Researcher: Flat beta strands studded with charged and aromatic side chains ask a binder to bury surface without leaving polar groups unpaired. That is the problem at this site on a calcium-mediated lectin domain-containing protein from Nostocales.

The target sequence is: MPTANIVVNNQVAEVYFPTDSNVSATVTSHSQLTQRVTFFTDSQELYKFEGSGEKQLLGSVQNRFDSPFKIKVESQGDGNWVSSDLRTGGPYQIGSTNFLIVVAENGDDTDYNDTVIQFSWKTSY

The starting nanobody is: QVQLQESGGGLVQAGGSLRLSCAVSGITISSYLMYWYRQAPGKQRELVAIITNQGNTNYADSAKGRFTISRDNTKNTVYLQMDNLKPEDTAVYYCNASRLYNDYWGQGTQVTVSS

Predicted complex (target, then binder):
């Protein structure tokens, strides 16, 4: 089974978790433009989180995700949704805790912090 | 045209219960993820509950153990059972139906919890 990984292509991240990981996902906005975060596969949407604001929690879920799955982030300014550029961090392990991070930028600047998606899980057997 | 119509809101004393309904027309919800969000005055809209098209559920920490989302695909309706209500649950509650290329919102129903 694959180890943890994340690969970005064409403004879409594809994420992999170790088999049977119980993964916490936390999605936070840092933009006044509405952010829409979608976790999906080729055939179905898994989760969607939507909202705006500085330090605004859009949602938090815990799940044994079937991976791989894809992530996109979109931003809405003038009634149209525009895909955001993504950057990633991890996988990192500190003690028994593991992380993956996706950050997004909708083109206003290059801080890559309009949306932050944090995945974490414990090493398990 | 697609419409999501929330109902079941109202005034309730703390500790009480309400059941919200979201009746959907114009689409068949069986292939949609269904969400409840809420927005209190002066606050940003926040996620309350998710039920997937496969029946899996997830809840915000503020709702866990008190709220239950369910769906009845034969009635094309989604529900939010809210138990042990608290004044901080006071908000407009919105239903959302989402599928990869389609996204629909209701107009909201007011829930007011008095102490």
């Amino acid at each position: 089974m694959p180890t943890a990984n994340i690969v970005v292509n064409n403004q879409v991240a594809e994420v992999y978790f170790p088999t049977d990981s119980n993964v916490s996902a936390t999605v936070t906005s840092h933009s006044q433009l509405t952010q829409r975060v979608t976790f999906f596969t080729d055939s179905q949407e898994l989760y969607k989180f939507e909202g705006s604001g500085e330090k605004q929690l859009l949602g938090s879920v815990q799940n044994r995700f079937d991976s791989p799955f894809k992530i996109k982030v979109e931003s809405q300014g003038d009634g149209n949704w525009v895909s955001s550029d993504l950057r990633t961090g991890g996988p990192y392990q500190i003690g028994s805790t593991n992380f993956l991070i996706v950050v997004a930028e909708n083109g206003d600047d290059t801080d890559y912090n309009d949306t932050v998606i944090q995945f974490s899980w414990k090493t398990s057997y | 045209q697609v419409q999501l119509q929330e109902s079941g809101g109202g005034l309730v004393q703390a500790g009480g219960s309400l059941r919200l309904s979201c009746a959907v027309s114009g689409i068949t919800i069986s292939s949609y993820l269904m969400y409840w969000y809420r927005q209190a005055p002066g606050k940003q809209r926040e996620l309350v509950a998710i039920i997937t098209n496969q029946g899996n559920t997830n809840y915000a920490d503020s709702a866990k153990g008190r709220f239950t989302i369910s769906r009845d695909n034969t009635k094309n309706t989604v529900y939010l059972q809210m138990d042990n209500l608290k004044p901080e649950d006071t908000a407009v509650y919105y239903c959302n139906a989402s599928r990869l290329y389609n996204d629909y919102w209701g107009q909201g129903t007011q829930v007011t919890v008095s102490s």

Modeller: All structures and binding effects here are computed, not measured. Numbering runs sequentially along each chain, without an antibody scheme. The starting nanobody has no reliably predicted pose, so its contacts are unknown.

Researcher: What does Y35D/L100H do, in the binder's CDR1 and CDR3?

Modeller: That variant is a poorer predicted binder than the start. It too lacks a dependable pose, and the two mutations' effects cannot be separated.

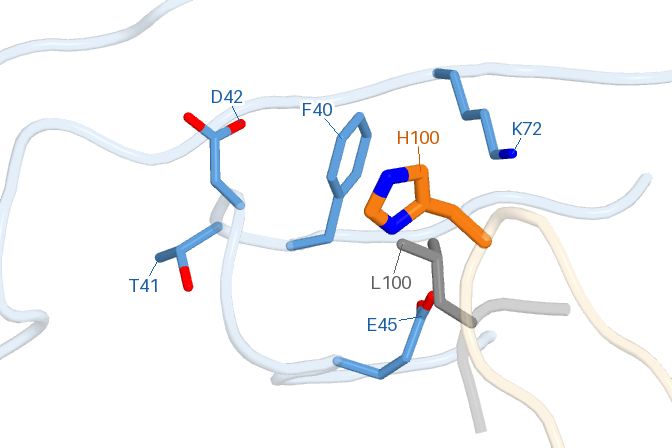
L100H near target Phe40 and Glu45, with the old side chain gray, the new one orange and target residues blue. In every panel, a dashed line is a polar contact in that particular model; the text counts only contacts that most of the models share.

Researcher: And D103V, which removes a negative charge from CDR3?

Modeller: It is predicted to diminish binding relative to the start. The pose remains uncertain, so contacts offer no explanation.

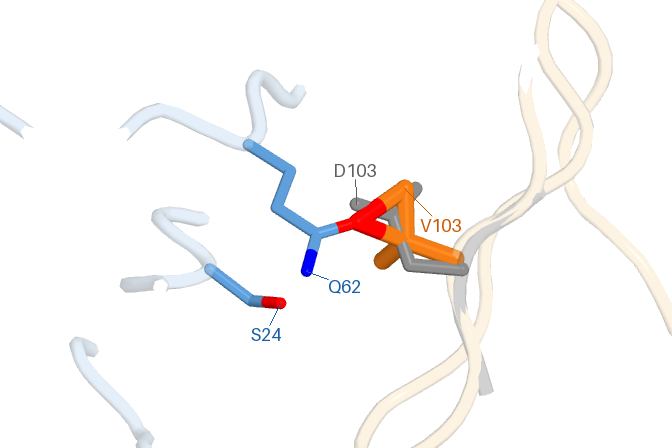
D103V with target Ser24 and Gln62, the old binder laid onto the new pose.

Researcher: I50L moves a side-chain branch in CDR2. How does it fare?

Modeller: It is predicted to destabilize the complex, again without a trustworthy pose to show why. The start stays ahead.

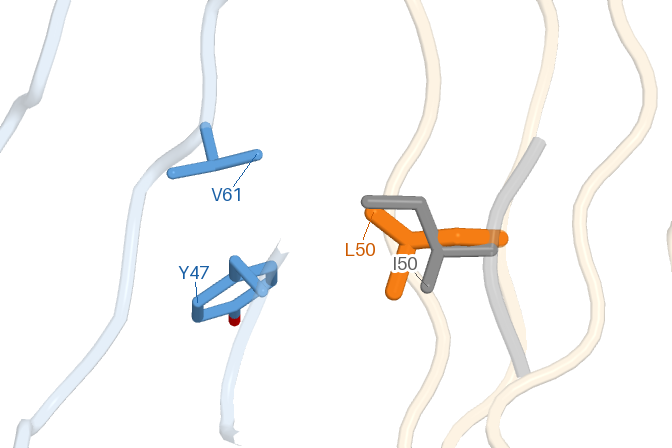
I50L with target Tyr47 and Val61.

Researcher: What about L33N/Q54N, putting asparagine into CDR1 and CDR2 of the start?

Modeller: This is a far better predicted binder and becomes the best design so far, with a defined pose. Binder Asn33 hydrogen-bonds to the backbone of target Glu45 and Leu46, which a leucine side chain cannot do. Binder Asn54 makes no steady contact. That suggests Asn33 matters more, although the mutations arrive together.

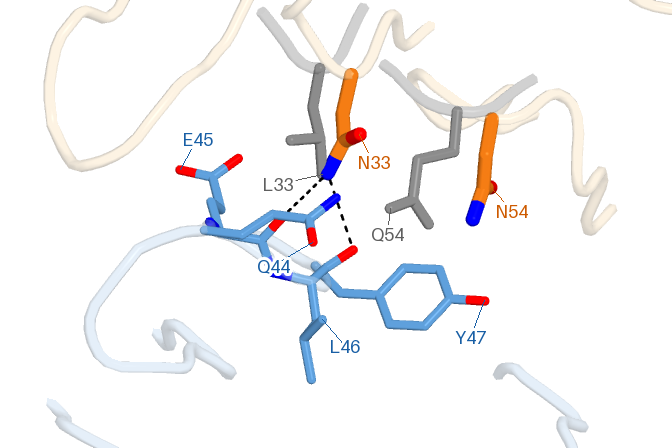
L33N/Q54N with target Gln44, Glu45, Leu46 and Tyr47.

Researcher: In that design, CDR3's Ser98 hydrogen-bonds to target Glu45. What happens with S98P?

Modeller: The mutation is predicted to diminish binding sharply, and no reliable pose remains. Proline has no hydrogen-bond donor and restricts the backbone, either of which could be responsible.

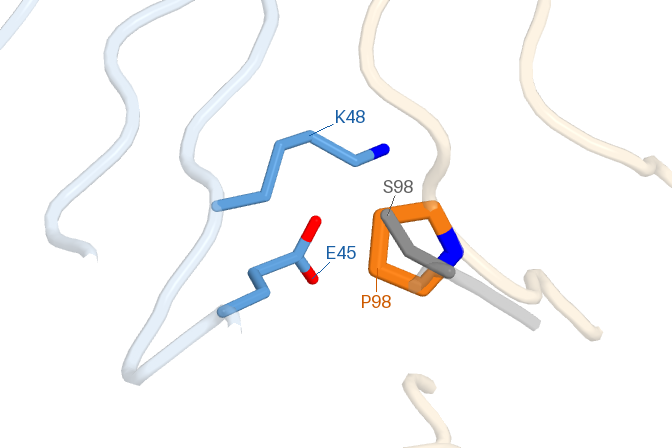
S98P laid onto the earlier pose, with target Glu45 and Lys48.

Researcher: S98Q/R99Y changes the same serine along with binder Arg99, which only grazes target Glu45. What follows?

Modeller: A much poorer predicted binder, with no settled pose. Glutamine can donate hydrogen bonds but may be too long for the serine's place. The tyrosine could also be at fault.

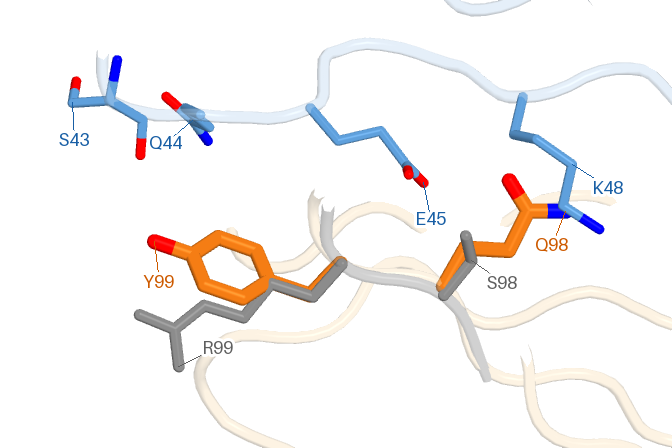
S98Q/R99Y laid onto the earlier pose, with target Ser43, Gln44, Glu45 and Lys48.

Researcher: How about N33Y, replacing the binder side chain that bonds to the backbone of target Glu45 and Leu46?

Modeller: It is predicted to destabilize the complex severely, leaving the pose uncertain. Since leucine here also goes with an uncertain pose, the strand probably needs a compact polar partner.

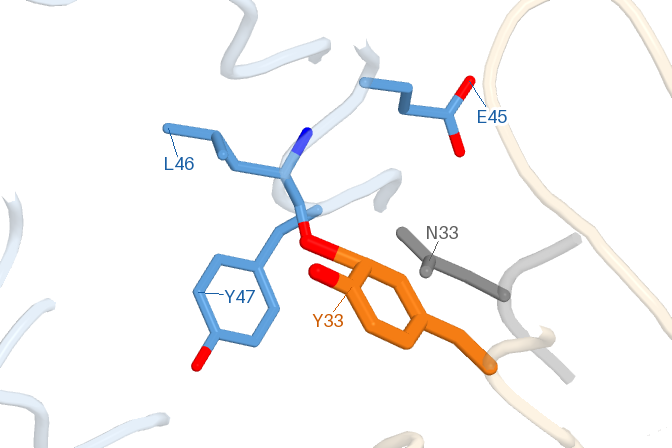
N33Y with target Glu45, Leu46 and Tyr47.

Researcher: In CDR3, Leu100 rests against target Phe40, while Tyr101 just brushes target Lys72. What does L100H/Y101A do?

Modeller: The pair is predicted to diminish binding greatly, and the pose is no longer dependable. Histidine may suit the phenyl ring less than leucine does, but losing the tyrosine could also unsettle the loop.

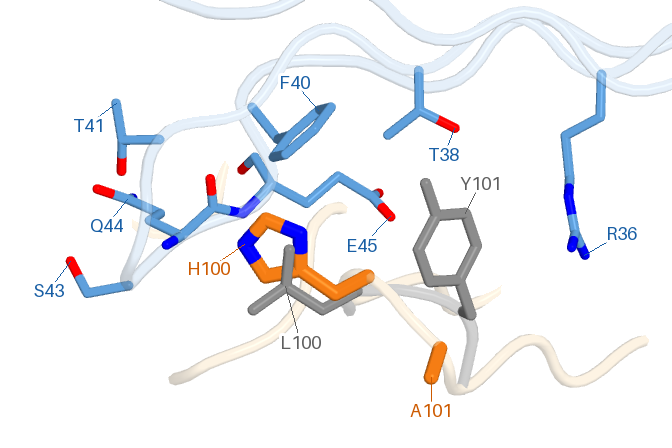
L100H/Y101A laid onto the earlier pose, with target residues including Phe40, Ser43 and Gln44.

Researcher: Binder Tyr35 hydrogen-bonds to target Glu45 and the Lys48 backbone, and lies against that lysine. CDR3's Asn96 also bonds to Lys48. What about Y35W/N96Y?

Modeller: It is a far poorer predicted binder, without a credible pose. Two larger side chains plausibly crowd the lysine and disrupt these bonds, though neither mutation is isolated.

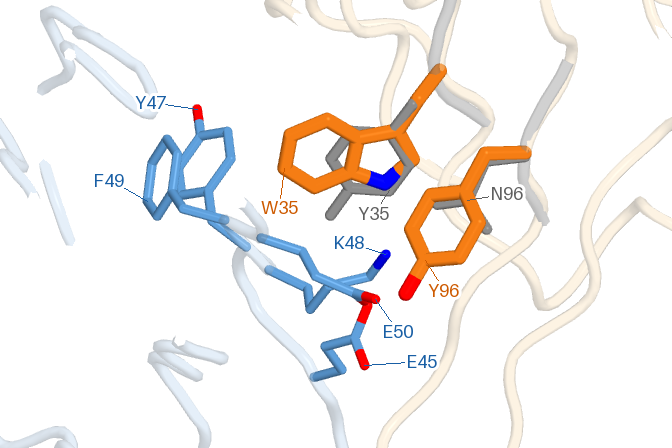
Y35W/N96Y laid onto the earlier pose, with target Glu45, Tyr47, Lys48, Phe49 and Glu50.

Researcher: And R99N, at the CDR3 arginine that scarcely reaches target Glu45?

Modeller: It is predicted to boost binding and joins L33N/Q54N in the best design so far. Asn99 itself hardly meets Glu45 either. Elsewhere, binder Asn33 gains a hydrogen bond to Glu45, Leu100 reaches target Ser43, and Trp105 settles against target Glu50, while binder Asn53 loses its bond to target Gln44. The benefit seems indirect, perhaps from how the loop sits.

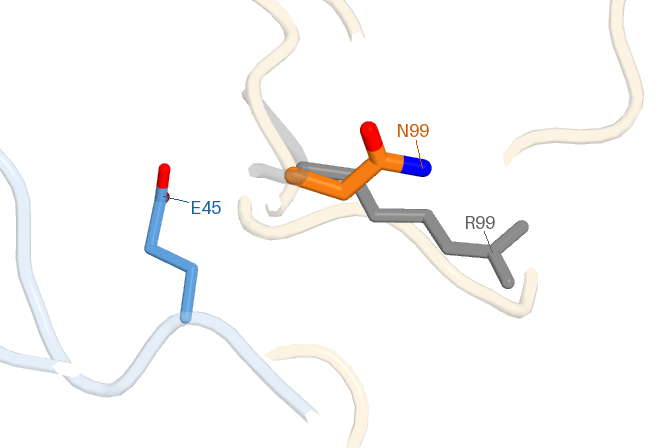
R99N with target Glu45.

Researcher: Binder Leu100 now nestles against target Phe40, Ser43 and Gln44. What comes of L100W?

Modeller: It is predicted to destabilize the complex substantially. The tryptophan contacts target Phe40, Ser43 and Lys72 and hydrogen-bonds to Ser43, but the pose shifts. In the binder's framework, Tyr37 loses its bond to the target Glu50 backbone, and Gln44 stops packing against target Ser52 and Gly53. The bulky ring apparently fits at the expense of distant contacts.

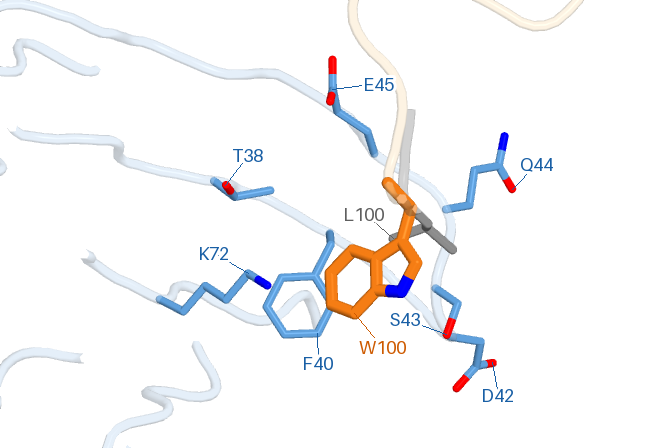
L100W with target residues including Phe40, Ser43 and Lys72.

Researcher: Binder Ile50 leans on target Tyr47, and binder Ser98 bonds to target Glu45 while touching Lys48. How does I50V/S98A compare?

Modeller: It is a much poorer predicted binder, and its placement is uncertain. One mutation trims a hydrophobic contact and the other removes a hydroxyl. Either could matter, though every variant replacing Ser98 so far loses the pose.

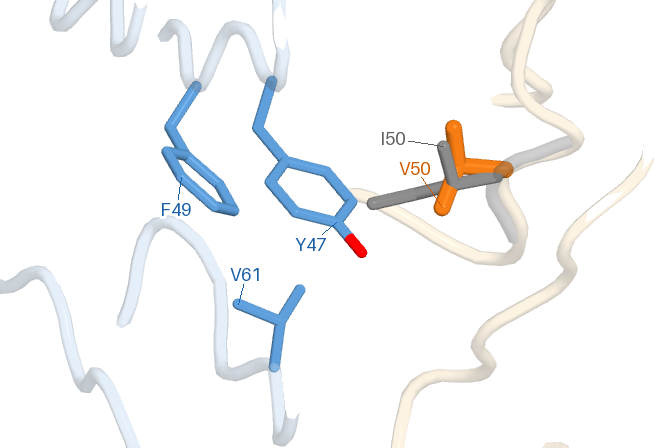
I50V laid onto the earlier pose, with target Tyr47, Phe49 and Val61.

Researcher: CDR2's Asn58 sits against target Val61. What is the effect of N58L?

Modeller: It is predicted to diminish binding strongly. The leucine touches target Tyr47, Val61 and Asn63, and binder Ser98 gains a hydrogen bond to target Lys48. However, binder Asn33 loses its bond to the target Glu45 side chain, and binder Gln44 loses its bond to target Ser52 and its contact with Gly53. The extra local packing may pull other parts out of alignment.

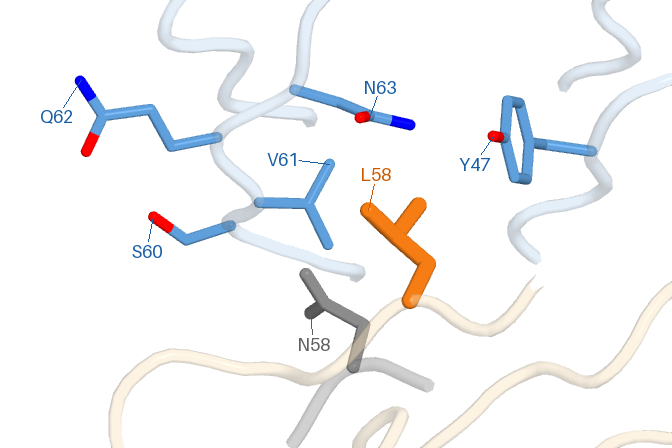
N58L with target Tyr47, Ser60, Val61, Gln62 and Asn63.

Researcher: And N53L, where the CDR2 asparagine only skims target Gln44?

Modeller: Predicted binding is essentially unchanged, so Asn53 stays. Leucine makes equally little contact, which probably explains the tolerance.

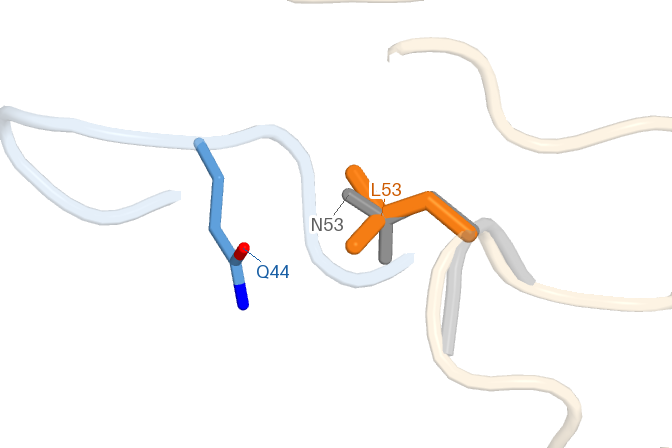
N53L with target Gln44.

Researcher: What about L100G, removing the binder side chain that meets target Phe40, Ser43 and Gln44?

Modeller: That gives a far poorer predicted binder with no dependable pose. Glycine offers no side-chain packing and may loosen the loop. Taken with the tryptophan and histidine variants, this suggests a preference for a medium-sized hydrophobic group.

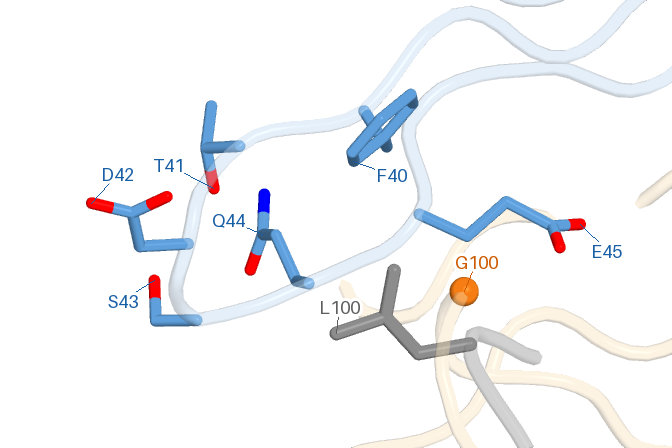
L100G with target residues including Phe40, Ser43 and Gln44.

Researcher: Binder Ile50 contacts target Tyr47. Binder Asp103 forms salt bridges with target Arg36 and Lys48 and packs against the lysine, but lies near the like-charged Glu50. What does I50P/D103Q do?

Modeller: It is predicted to destabilize the complex. Binder Pro50 still meets Tyr47, and Gln103 hydrogen-bonds to Glu50. Binder Leu47 and Thr52 gain contacts with target Gly59 and Tyr47, respectively, and binder Asn58 bonds to the target Gln62 backbone. But both salt bridges go, as does binder Asn96's bond to Lys48. Those losses may outweigh the relief of repulsion, though the proline could contribute.

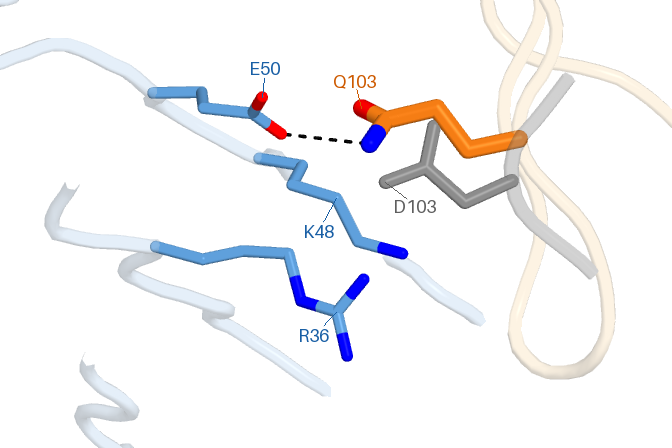
D103Q with target Arg36, Lys48 and Glu50.

Researcher: Which design comes out best overall?

Modeller: The one carrying L33N/Q54N/R99N, a far better predicted binder than the start, with a confidently modelled interface.

Its sequence is: QVQLQESGGGLVQAGGSLRLSCAVSGITISSYNMYWYRQAPGKQRELVAIITNNGNTNYADSAKGRFTISRDNTKNTVYLQMDNLKPEDTAVYYCNASNLYNDYWGQGTQVTVSS

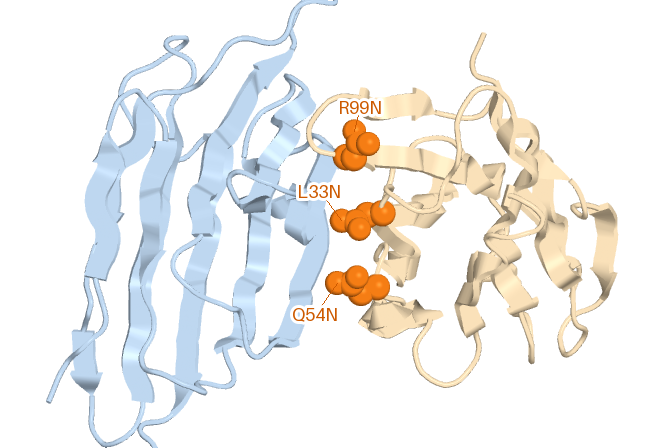
The whole final complex, target pale blue and binder pale orange, with side chains that differ from the start as orange spheres.

Researcher: So what does this target want from a binder?

Modeller: The predictions favor precisely sized polar partners for the target strand from Glu45 to Glu50. Binder Asn33 and Tyr35 bond to its backbone and, with Ser98, to Glu45. Binder Asn96 meets target Lys48, and an acidic residue at binder position 103 pairs with that lysine and Arg36. Around target Glu50, the framework supplies a backbone hydrogen bond from Tyr37, a salt bridge from Arg45 and packing from Trp105, while binder Gln44 reaches target Ser52. No variant changes these framework residues.

The target's aromatic rings take aliphatic partners, with binder Leu100 on Phe40, Ile50 on Tyr47 and Leu47 on Phe49. At the binder's margins, position 99 does better with asparagine than arginine, and position 53 tolerates leucine. The predictions argue against bulky replacements in the polar center, losing Ser98, greatly enlarging or shrinking Leu100, and leucine at position 58, where added packing comes with lost hydrogen bonds elsewhere.